Engineer: The target is a flavin reductase from Cytophagales, possibly just one domain of it, and the binder is a minibinder.

Target sequence: MPKRLLKYKNYDVHSITTITSDGQKNANIATWVMQTAMGGTHLVVALYKTDYTIELVRESGILNVNLLATDQTSLIRKLGQQSGRPIQGGPIQGGPGLEGKRKQTDKFRTLPYALDERGCPYLTEAIGYAQCQVLHTTDSGDHELFVCAVLKQVVLNPDKAVMTNDFIKEKKLVRG

Starting binder sequence: QDSRYKIRVFRFRLASRRAFDRALRFAKRLAARNSRVSLFYSKSPDRPNFVFQYSDGDILTLNITPDRLTVRVVRK

The two are predicted to dock like this:
Amino acid sequence: MPKRLLKYKNYDVHSITTITSDGQKNANIATWVMQTAMGGTHLVVALYKTDYTIELVRESGILNVNLLATDQTSLIRKLGQQSGRPIQGGPIQGGPGLEGKRKQTDKFRTLPYALDERGCPYLTEAIGYAQCQVLHTTDSGDHELFVCAVLKQVVLNPDKAVMTNDFIKEKKLVRG
Amino acid sequence: QDSRYKIRVFRFRLASRRAFDRALRFAKRLAARNSRVSLFYSKSPDRPNFVFQYSDGDILTLNITPDRLTVRVVRK
């Protein structure tokens, strides 16, 4: 049974890192990142409308696109399963005294990172990062597209291999 | 390392609703005089990002929240 066409695509795995002016920061996992200008100066980043990361990027207008390496597969669970947002449930049970807030885990406590000159995090173990300034956004259904100028490209670990979706699938198949 | 831009960031506290209103009014006036301006919001109209692109490639952003104005000057 053939897969649907778009399931044949192999894609690079990234982490989008961002910070707001009051110091709220987050990191996610993202695959929908595309270069959209000749000369390599623009990236489009699609962010899921219910992801916490999109809220912070909308507020700050800045982000870093971290190109992940094959030795960073643990980040998929760590960053893909943890929202920086407190979970808000349905109607408050037990009456009006209950708070819907939950204590967030600081994803960055055990994550090797540094800050760029804007105070925006980047992941020091990644292949590198693209420093991005949001220029404008466009609606795309369940995602919003963030058109970004790439202000610089920094290679941190040039000898590492790019993490891809196919790499992750093959690693799972090889596990005995 | 590809360092194509010089970036300056200026952060100002907005100590009152009046200070916020003045910042927003300034940004809107500047936007009215610029042909390449983009505007997007966080969760509310009180949290705009104004992005001004100039013909020489420079970028100016005004990120306004109720208690802070962040100005980024990006020079090519």
């Amino acid at each position: 049974m053939p897969k649907r066409l778009l399931k044949y695509k192999n894609y690079d795995v990234h982490s989008i890192t961002t910070i707001t002016s009051d110091g709220q920061k987050n990191a996610n996992i993202a695959t929908w990142v595309m270069q959209t200008a000749m000369g390599g100066t623009h990236l489009v980043v699609a962010l899921y409308k219910t992801d916490y990361t999109i809220e912070l990027v909308r507020e700050s207008g800045i982000l870093n696109v971290n190109l992940l390496a094959t030795d960073q597969t643990s980040l998929i669970r760590k960053l893909g399963q943890q929202s920086g947002r407190p979970i808000q449930g349905g109607p408050i049970q037990g009456g009006p005294g209950l708070e819907g807030k939950r204590k967030q885990t600081d994803k960055f406590r055990t994550l090797p990172y540094a800050l760029d000159e804007r105070g925006c995090p980047y992941l020091t173990e990644a292949i590198g990062y693209a420093q991005c300034q949001v220029l404008h956004t466009t609606d795309s259904g369940d995602h919003e597209l963030f058109v970004c100028a790439v202000l610089k490209q920094v290679v941190l670990n040039p000898d590492k291999a790019v993490m891809t979706n196919d790499f992750i699938k093959e690693k799972k198949l090889v596990r005995g | 390392q590809d360092s194509r831009y010089k970036i300056r960031v200026f952060r100002f506290r907005l100590a009152s609703r009046r200070a916020f209103d003045r910042a927003l009014r300034f940004a809107k006036r500047l936007a009215a005089r610029n042909s390449r301006v983009s505007l997007f919001y966080s969760k509310s109209p009180d949290r705009p990002n104004f992005v001004f692109q100039y013909s020489d490639g420079d970028i100016l952003t005004l990120n306004i929240t109720p208690d802070r104005l962040t100005v980024r000057v990006v020079r090519k």

Analyst: All the structures and binding effects discussed here are computed predictions; none has been measured.

Engineer: Take the double mutant S38T and R72Y first. On the binder, S38 sits in strand 2, where its side chain H-bonds to the backbone of target L135 and touches H136. R72, in strand 5, H-bonds to the backbone of S60 and lies against I62. True or false: with both mutations, the binder is predicted to bind the target less well than the parent sequence.

Analyst: False; it is predicted to bind better, so this pair becomes the new parent sequence. T38 keeps both of the serine's contacts. Y72 gives up the H-bond to S60 but rests against I62 and R118. A plausible reason is that an aromatic ring suits the hydrophobic I62 and avoids placing a positive charge near R118. The mutations arrive together, so neither can claim the gain.

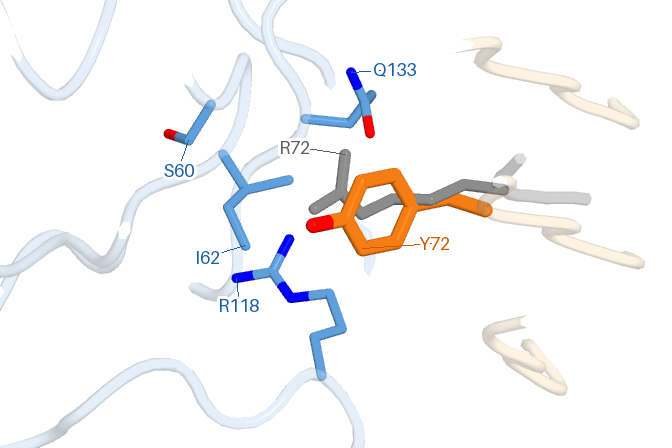
R72Y on the binder, with the old side chain in gray, the new one in orange and target residues S60, I62, R118 and Q133 in blue. The close-ups each come from a single predicted structure, whose polar contacts are dashed; some don't hold up in repeat predictions, and the text doesn't count them.

Engineer: Next is D2L, in the loop at the binder's N-terminus. D2 only grazes L151, K152 and Q153. Would this mutant be predicted to bind better or worse than the parent sequence?

Analyst: Neither; the prediction is about the same, and the parent sequence stays as it is. L2 has no lasting contact with the target. Since D2 contributes so little contact itself, there is probably little to lose by replacing it with leucine.

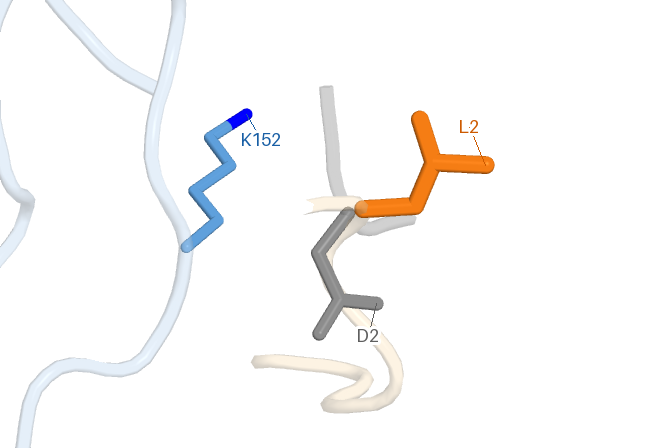
D2L on the binder, with target residue K152.

Engineer: I'm curious about R68M in strand 5. R68 lies against S21 and D22 of the target. Is the mutant predicted to hold the target more firmly than the parent sequence does?

Analyst: No, less firmly, so the mutation is not kept. M68 retains only a slight touch on S21 and loses D22. The likely reason is charge: arginine can attract the acidic D22, while methionine is uncharged.

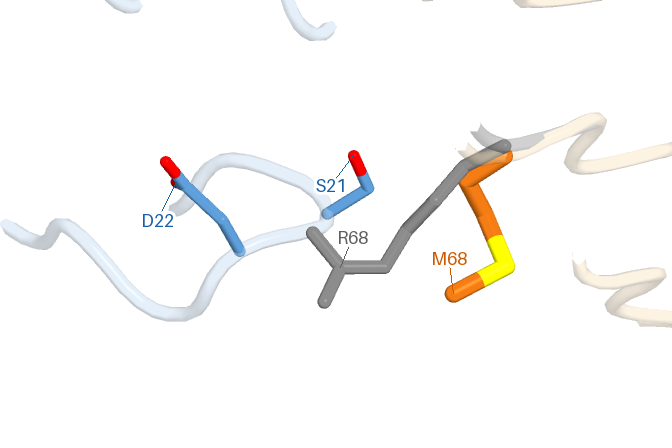
R68M on the binder, with target residues S21 and D22.

Engineer: Now two loop mutations together, Q1Y and S42E. Q1 rests on V154, while S42 touches E59 and H-bonds to it. Does the pair weaken predicted binding?

Analyst: Yes, by a large margin, and the parent sequence is unchanged. Neither Y1 nor E42 keeps a steady contact with the target. Nearby, T38 loses its H-bond to the backbone of L135, and N49 loses its H-bond to the backbone of R58. A negative E42 would be expected to repel the negative E59, which may contribute, but the separate effects of the two mutations can't be told apart.

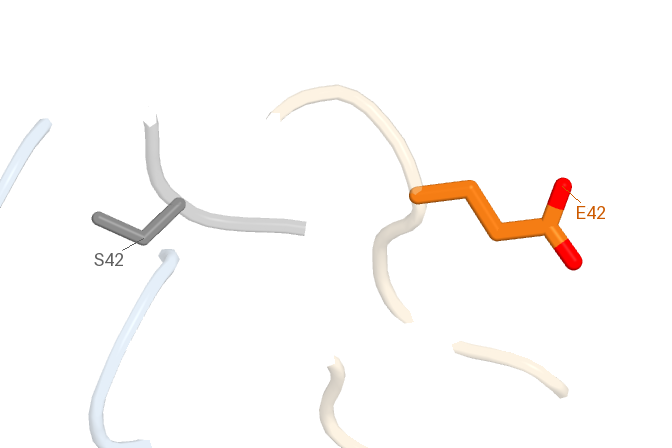
S42E on the binder, with the old binder laid onto the new pose and no target residue close enough to be drawn.

Engineer: Consider V74L, in strand 5. V74 makes hydrophobic contact with L151. True or false: the mutant is predicted to fall short of the parent sequence.

Analyst: False; it is predicted to bind better, and V74L joins the parent sequence. L74 still meets L151 and now reaches Q133 too. The larger hydrophobic side chain probably covers more of this patch. Elsewhere, the backbones of D2 and R4 now H-bond with those of Q153 and L151, though S42 loses its H-bond to E59.

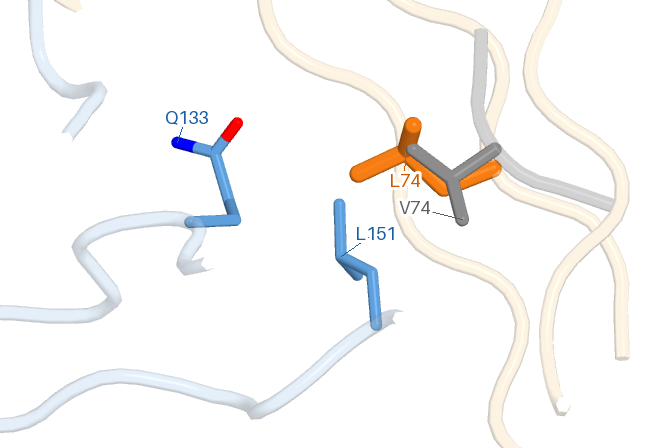
V74L on the binder, with target residues Q133 and L151.

Engineer: What about N49R with V51N, both in strand 3? N49's side chain H-bonds to the backbone of R58 and E59, and V51 sits against L135. Is this double mutant predicted to be better or worse than the parent sequence?

Analyst: Far worse, so both mutations are dropped. R49 keeps the H-bond to the backbone of R58 and touches G61, but no longer H-bonds to E59. N51 H-bonds to the backbone of L135, while T38 loses its own H-bond there and its contact with H136. One possible reason is that polar N51 replaces a hydrophobic valine beside L135. The pair does not show which mutation costs more.

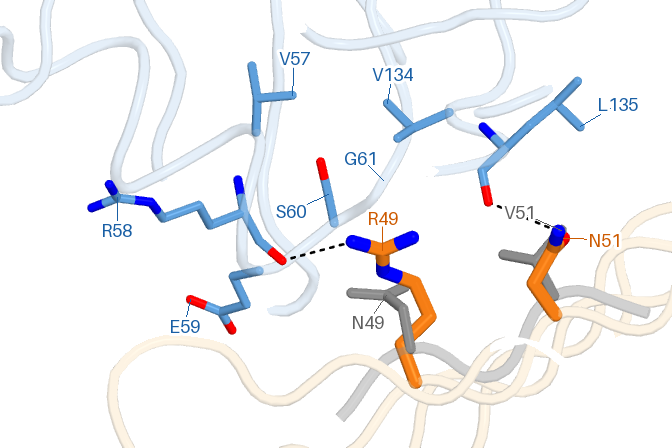
N49R and V51N on the binder, with target residues V57, R58, E59, S60, G61, V134 and L135.

Engineer: Then R47K plus N63Y. R47, in a loop, forms a salt bridge with E59. N63, in strand 4, H-bonds to the backbone of E59. Would this pair be expected to grip the target more firmly than the parent sequence?

Analyst: No, less firmly according to the prediction, and the parent sequence stands. K47 keeps the salt bridge, as its positive charge allows. Y63 touches S21, E59 and S60, and H-bonds to E59 and to the backbone of S21. These extra contacts do not explain the poorer result. They show that a busier side chain need not mean stronger predicted binding, and the pair leaves the cause unresolved.

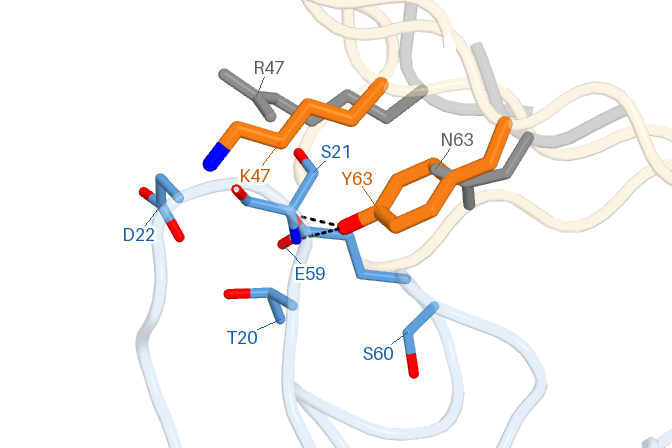
N63Y and R47K on the binder, with target residues T20, S21, D22, E59 and S60.

Engineer: Does V9T, in strand 1, weaken predicted binding? V9 rests against R118.

Analyst: No, predicted binding looks unaffected, though the mutation is not carried forward. T9 makes only light contact with E117 and R118. Threonine is close to valine in size, which may be why this position tolerates the added polarity.

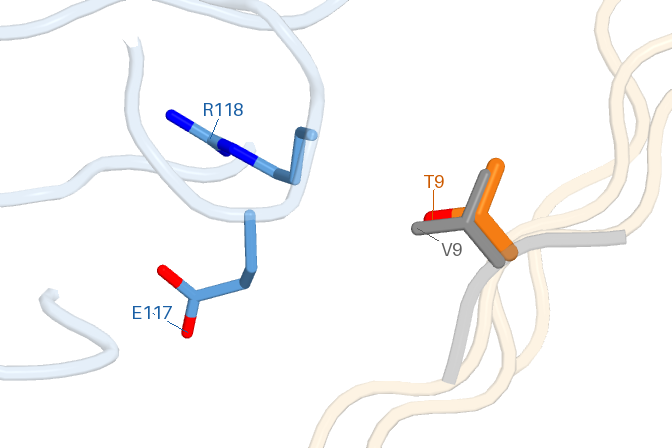
V9T on the binder, with target residues E117 and R118.

Engineer: Now R4D, in the N-terminal loop. R4's backbone H-bonds with the backbone of L151. True or false: the mutant is predicted to bind less well than the parent sequence.

Analyst: True; it is predicted to bind less well, so R4 stays. D4 touches K152, but the backbone H-bond with L151 is gone. That loss is a likely contributor. The opposite charges of D4 and K152 evidently do not make up for it in the prediction.

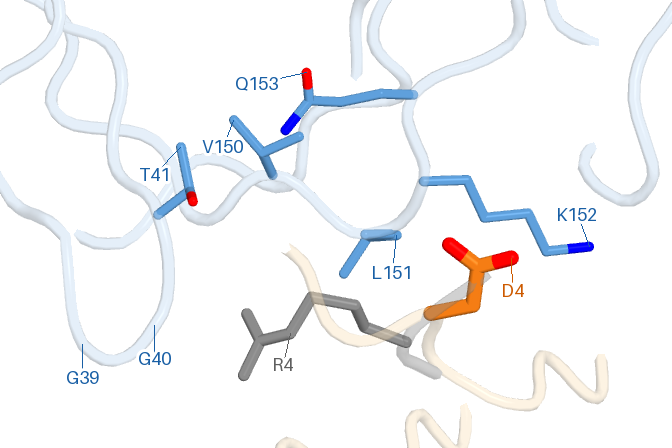
R4D on the binder, with target residues G39, G40, T41, V150, L151, K152 and Q153.

Engineer: T61N is in strand 4. T61 touches Q133 and H-bonds to it. Would the mutant be predicted to bind better or worse than the parent sequence?

Analyst: Better, so T61N enters the parent sequence. N61 keeps the contact and H-bond with Q133, and adds an H-bond to the backbone of S60. Asparagine's polar amide probably suits this spot because it can serve both partners. The N-terminal stretch also shifts: S3 and R4 gain H-bonds to the backbones of L151 and V150, while D2 and Y5 lose backbone H-bonds.

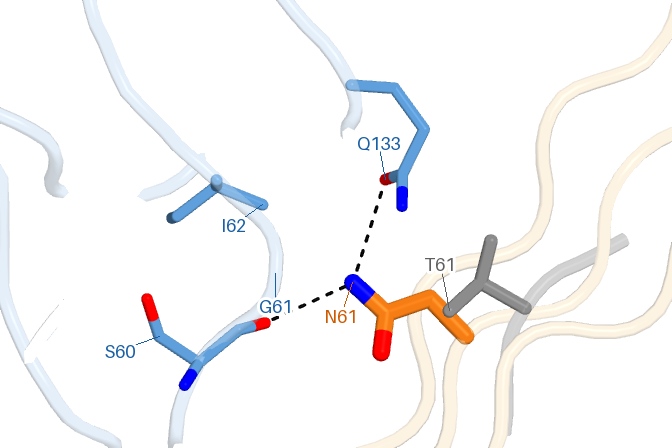
T61N on the binder, with target residues S60, G61, I62 and Q133.

Engineer: Back to position 2, with D2E. In this parent sequence D2 only brushes K152. I'd like to know whether E2 is predicted to leave the target bound more firmly.

Analyst: No, much less firmly, and D2 remains. E2 has no steady contact with the target, and R4 loses its H-bond to the backbone of V150. Charge is no explanation, because aspartate and glutamate are both negative. The contacts do not account for so large a drop.

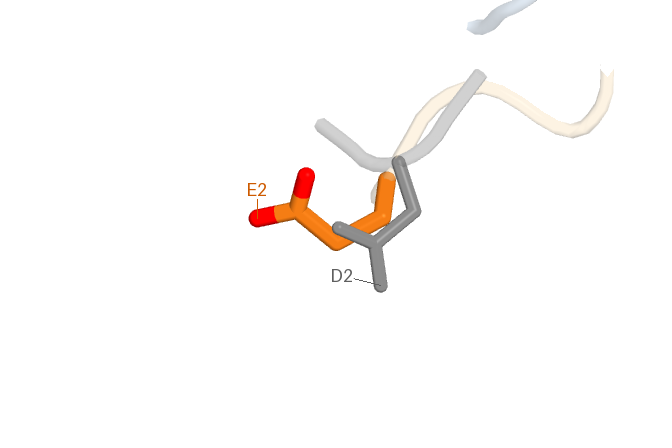
D2E on the binder, with no target residue close enough to be drawn.

Engineer: Does R4D weaken predicted binding in this newer parent sequence? Here R4 touches T41, its side chain H-bonds to the backbone of V150, and its backbone H-bonds with that of L151.

Analyst: Yes, it does, and R4 is kept again. D4 touches K152 but loses all three of those contacts. Y5 regains a backbone H-bond with L151, yet Q1 and S3 lose contacts nearby. As before, losing R4's own contacts is the likelier cause, and the attraction to K152 does not compensate.

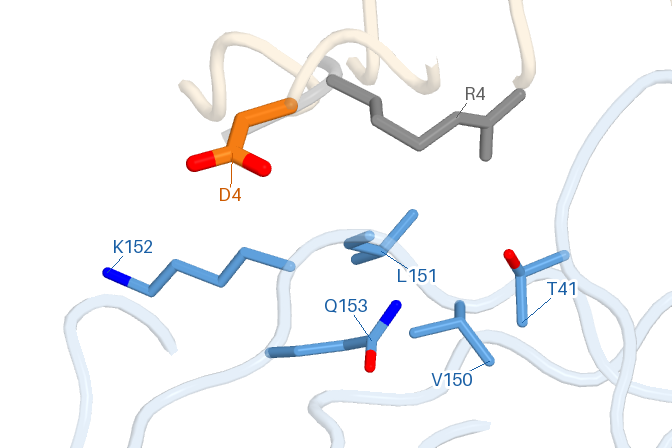
R4D on the binder in the later parent sequence, with target residues T41, V150, L151, K152 and Q153.

Engineer: Next come D2N and R68Q together. D2 brushes K152, and R68 sits against D22. True or false: this double mutant is predicted to fall behind the parent sequence.

Analyst: True; it is predicted to bind far less well, so neither mutation is kept. The model does not settle on a reliable placement, so the new contacts can't be read. Losing the positive charge opposite D22 may contribute, but the effect of D2N is not isolated.

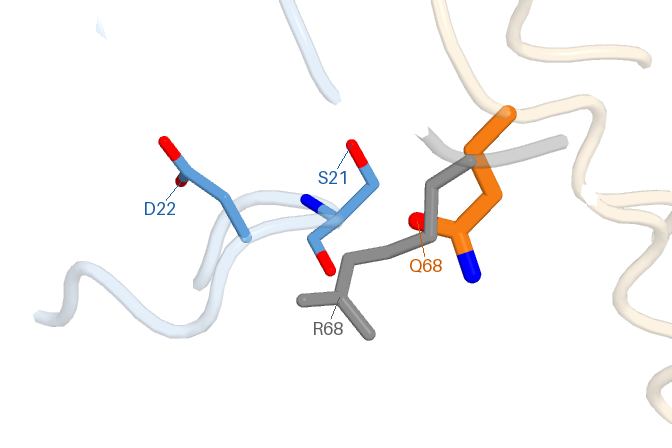
R68Q on the binder, with target residues S21 and D22.

Engineer: V9Y returns to strand 1, where V9 has slight contact with E117 and R118. Is it predicted to be better or worse than the parent sequence?

Analyst: Worse, so V9 stays. Y9 has the same slight contact with both residues, so the larger aromatic ring gains nothing visible. R11 loses its H-bond to the backbone of R118, perhaps because the bulkier neighbor disturbs it.

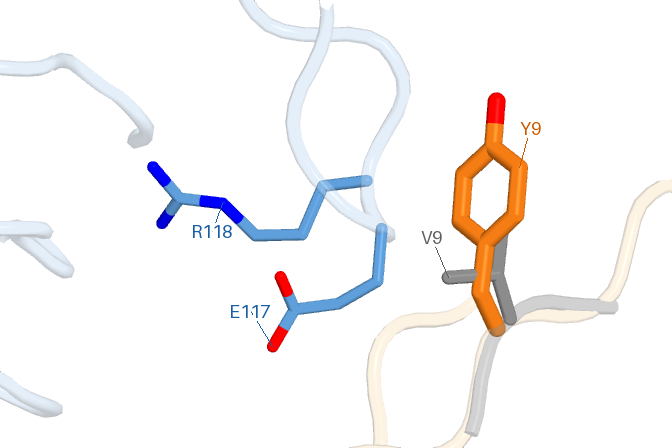
V9Y on the binder, with target residues E117 and R118.

Engineer: Last, V9H with I59Y. V9 still only skims E117 and R118, while I59, in strand 4, lies against Q133 and L135. Is the pair expected to hold the target more firmly than the parent sequence?

Analyst: No, far less firmly in the prediction, and the parent sequence is unchanged. No trustworthy pose emerges, so the contacts cannot explain the drop. Tyrosine is bulkier and more polar than isoleucine, which may suit the site near L135 poorly, but V9H could also be responsible.

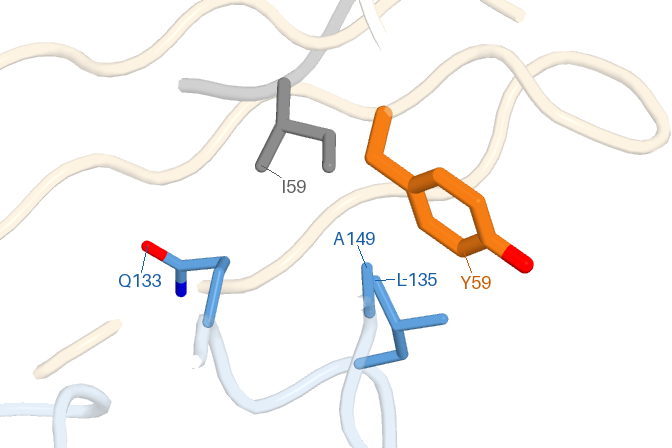
I59Y on the binder, with target residues Q133, L135 and A149.

Engineer: Which design is the overall best?

Analyst: The T61N mutant, which also carries S38T, R72Y and V74L. It is predicted to bind far better than the starting design.

Final binder sequence: QDSRYKIRVFRFRLASRRAFDRALRFAKRLAARNSRVTLFYSKSPDRPNFVFQYSDGDILNLNITPDRLTVYVLRK

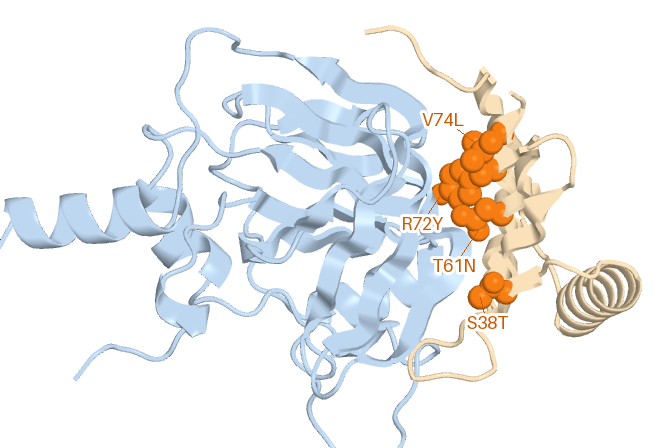
The whole final complex, with the target in pale blue, the binder in pale orange and the side chains that differ from the start as orange spheres.

Engineer: So what does this target want from a binder?

Analyst: The predictions favor hydrophobic side chains facing L151 and L135. Leucine at 74 is the clearest case, and I59 fits the same pattern. Y72 suits the area around I62 and R118, though it arrived with S38T. At 61, a small polar asparagine serves both Q133 and the backbone of S60.

The acidic residues D22, E55 and E59 call for positive charge. R68 faces D22, K43 pairs with E55, and R47 pairs with D22 and E59. Replacing R68 with methionine is predicted to hurt, whereas K43 has not been varied and R47 only alongside N63Y. Negative charge at 42 is best avoided, with the caution that S42E was tried only with Q1Y.

Along the target's 150–155 stretch, keep R4, since aspartate there is predicted to be worse in both parent sequences. Position 2 tolerates leucine but not glutamate. At 9, valine or threonine is favored over tyrosine. Finally, don't judge a mutation by its number of contacts: the pair containing N63Y adds several and is still predicted to bind less well.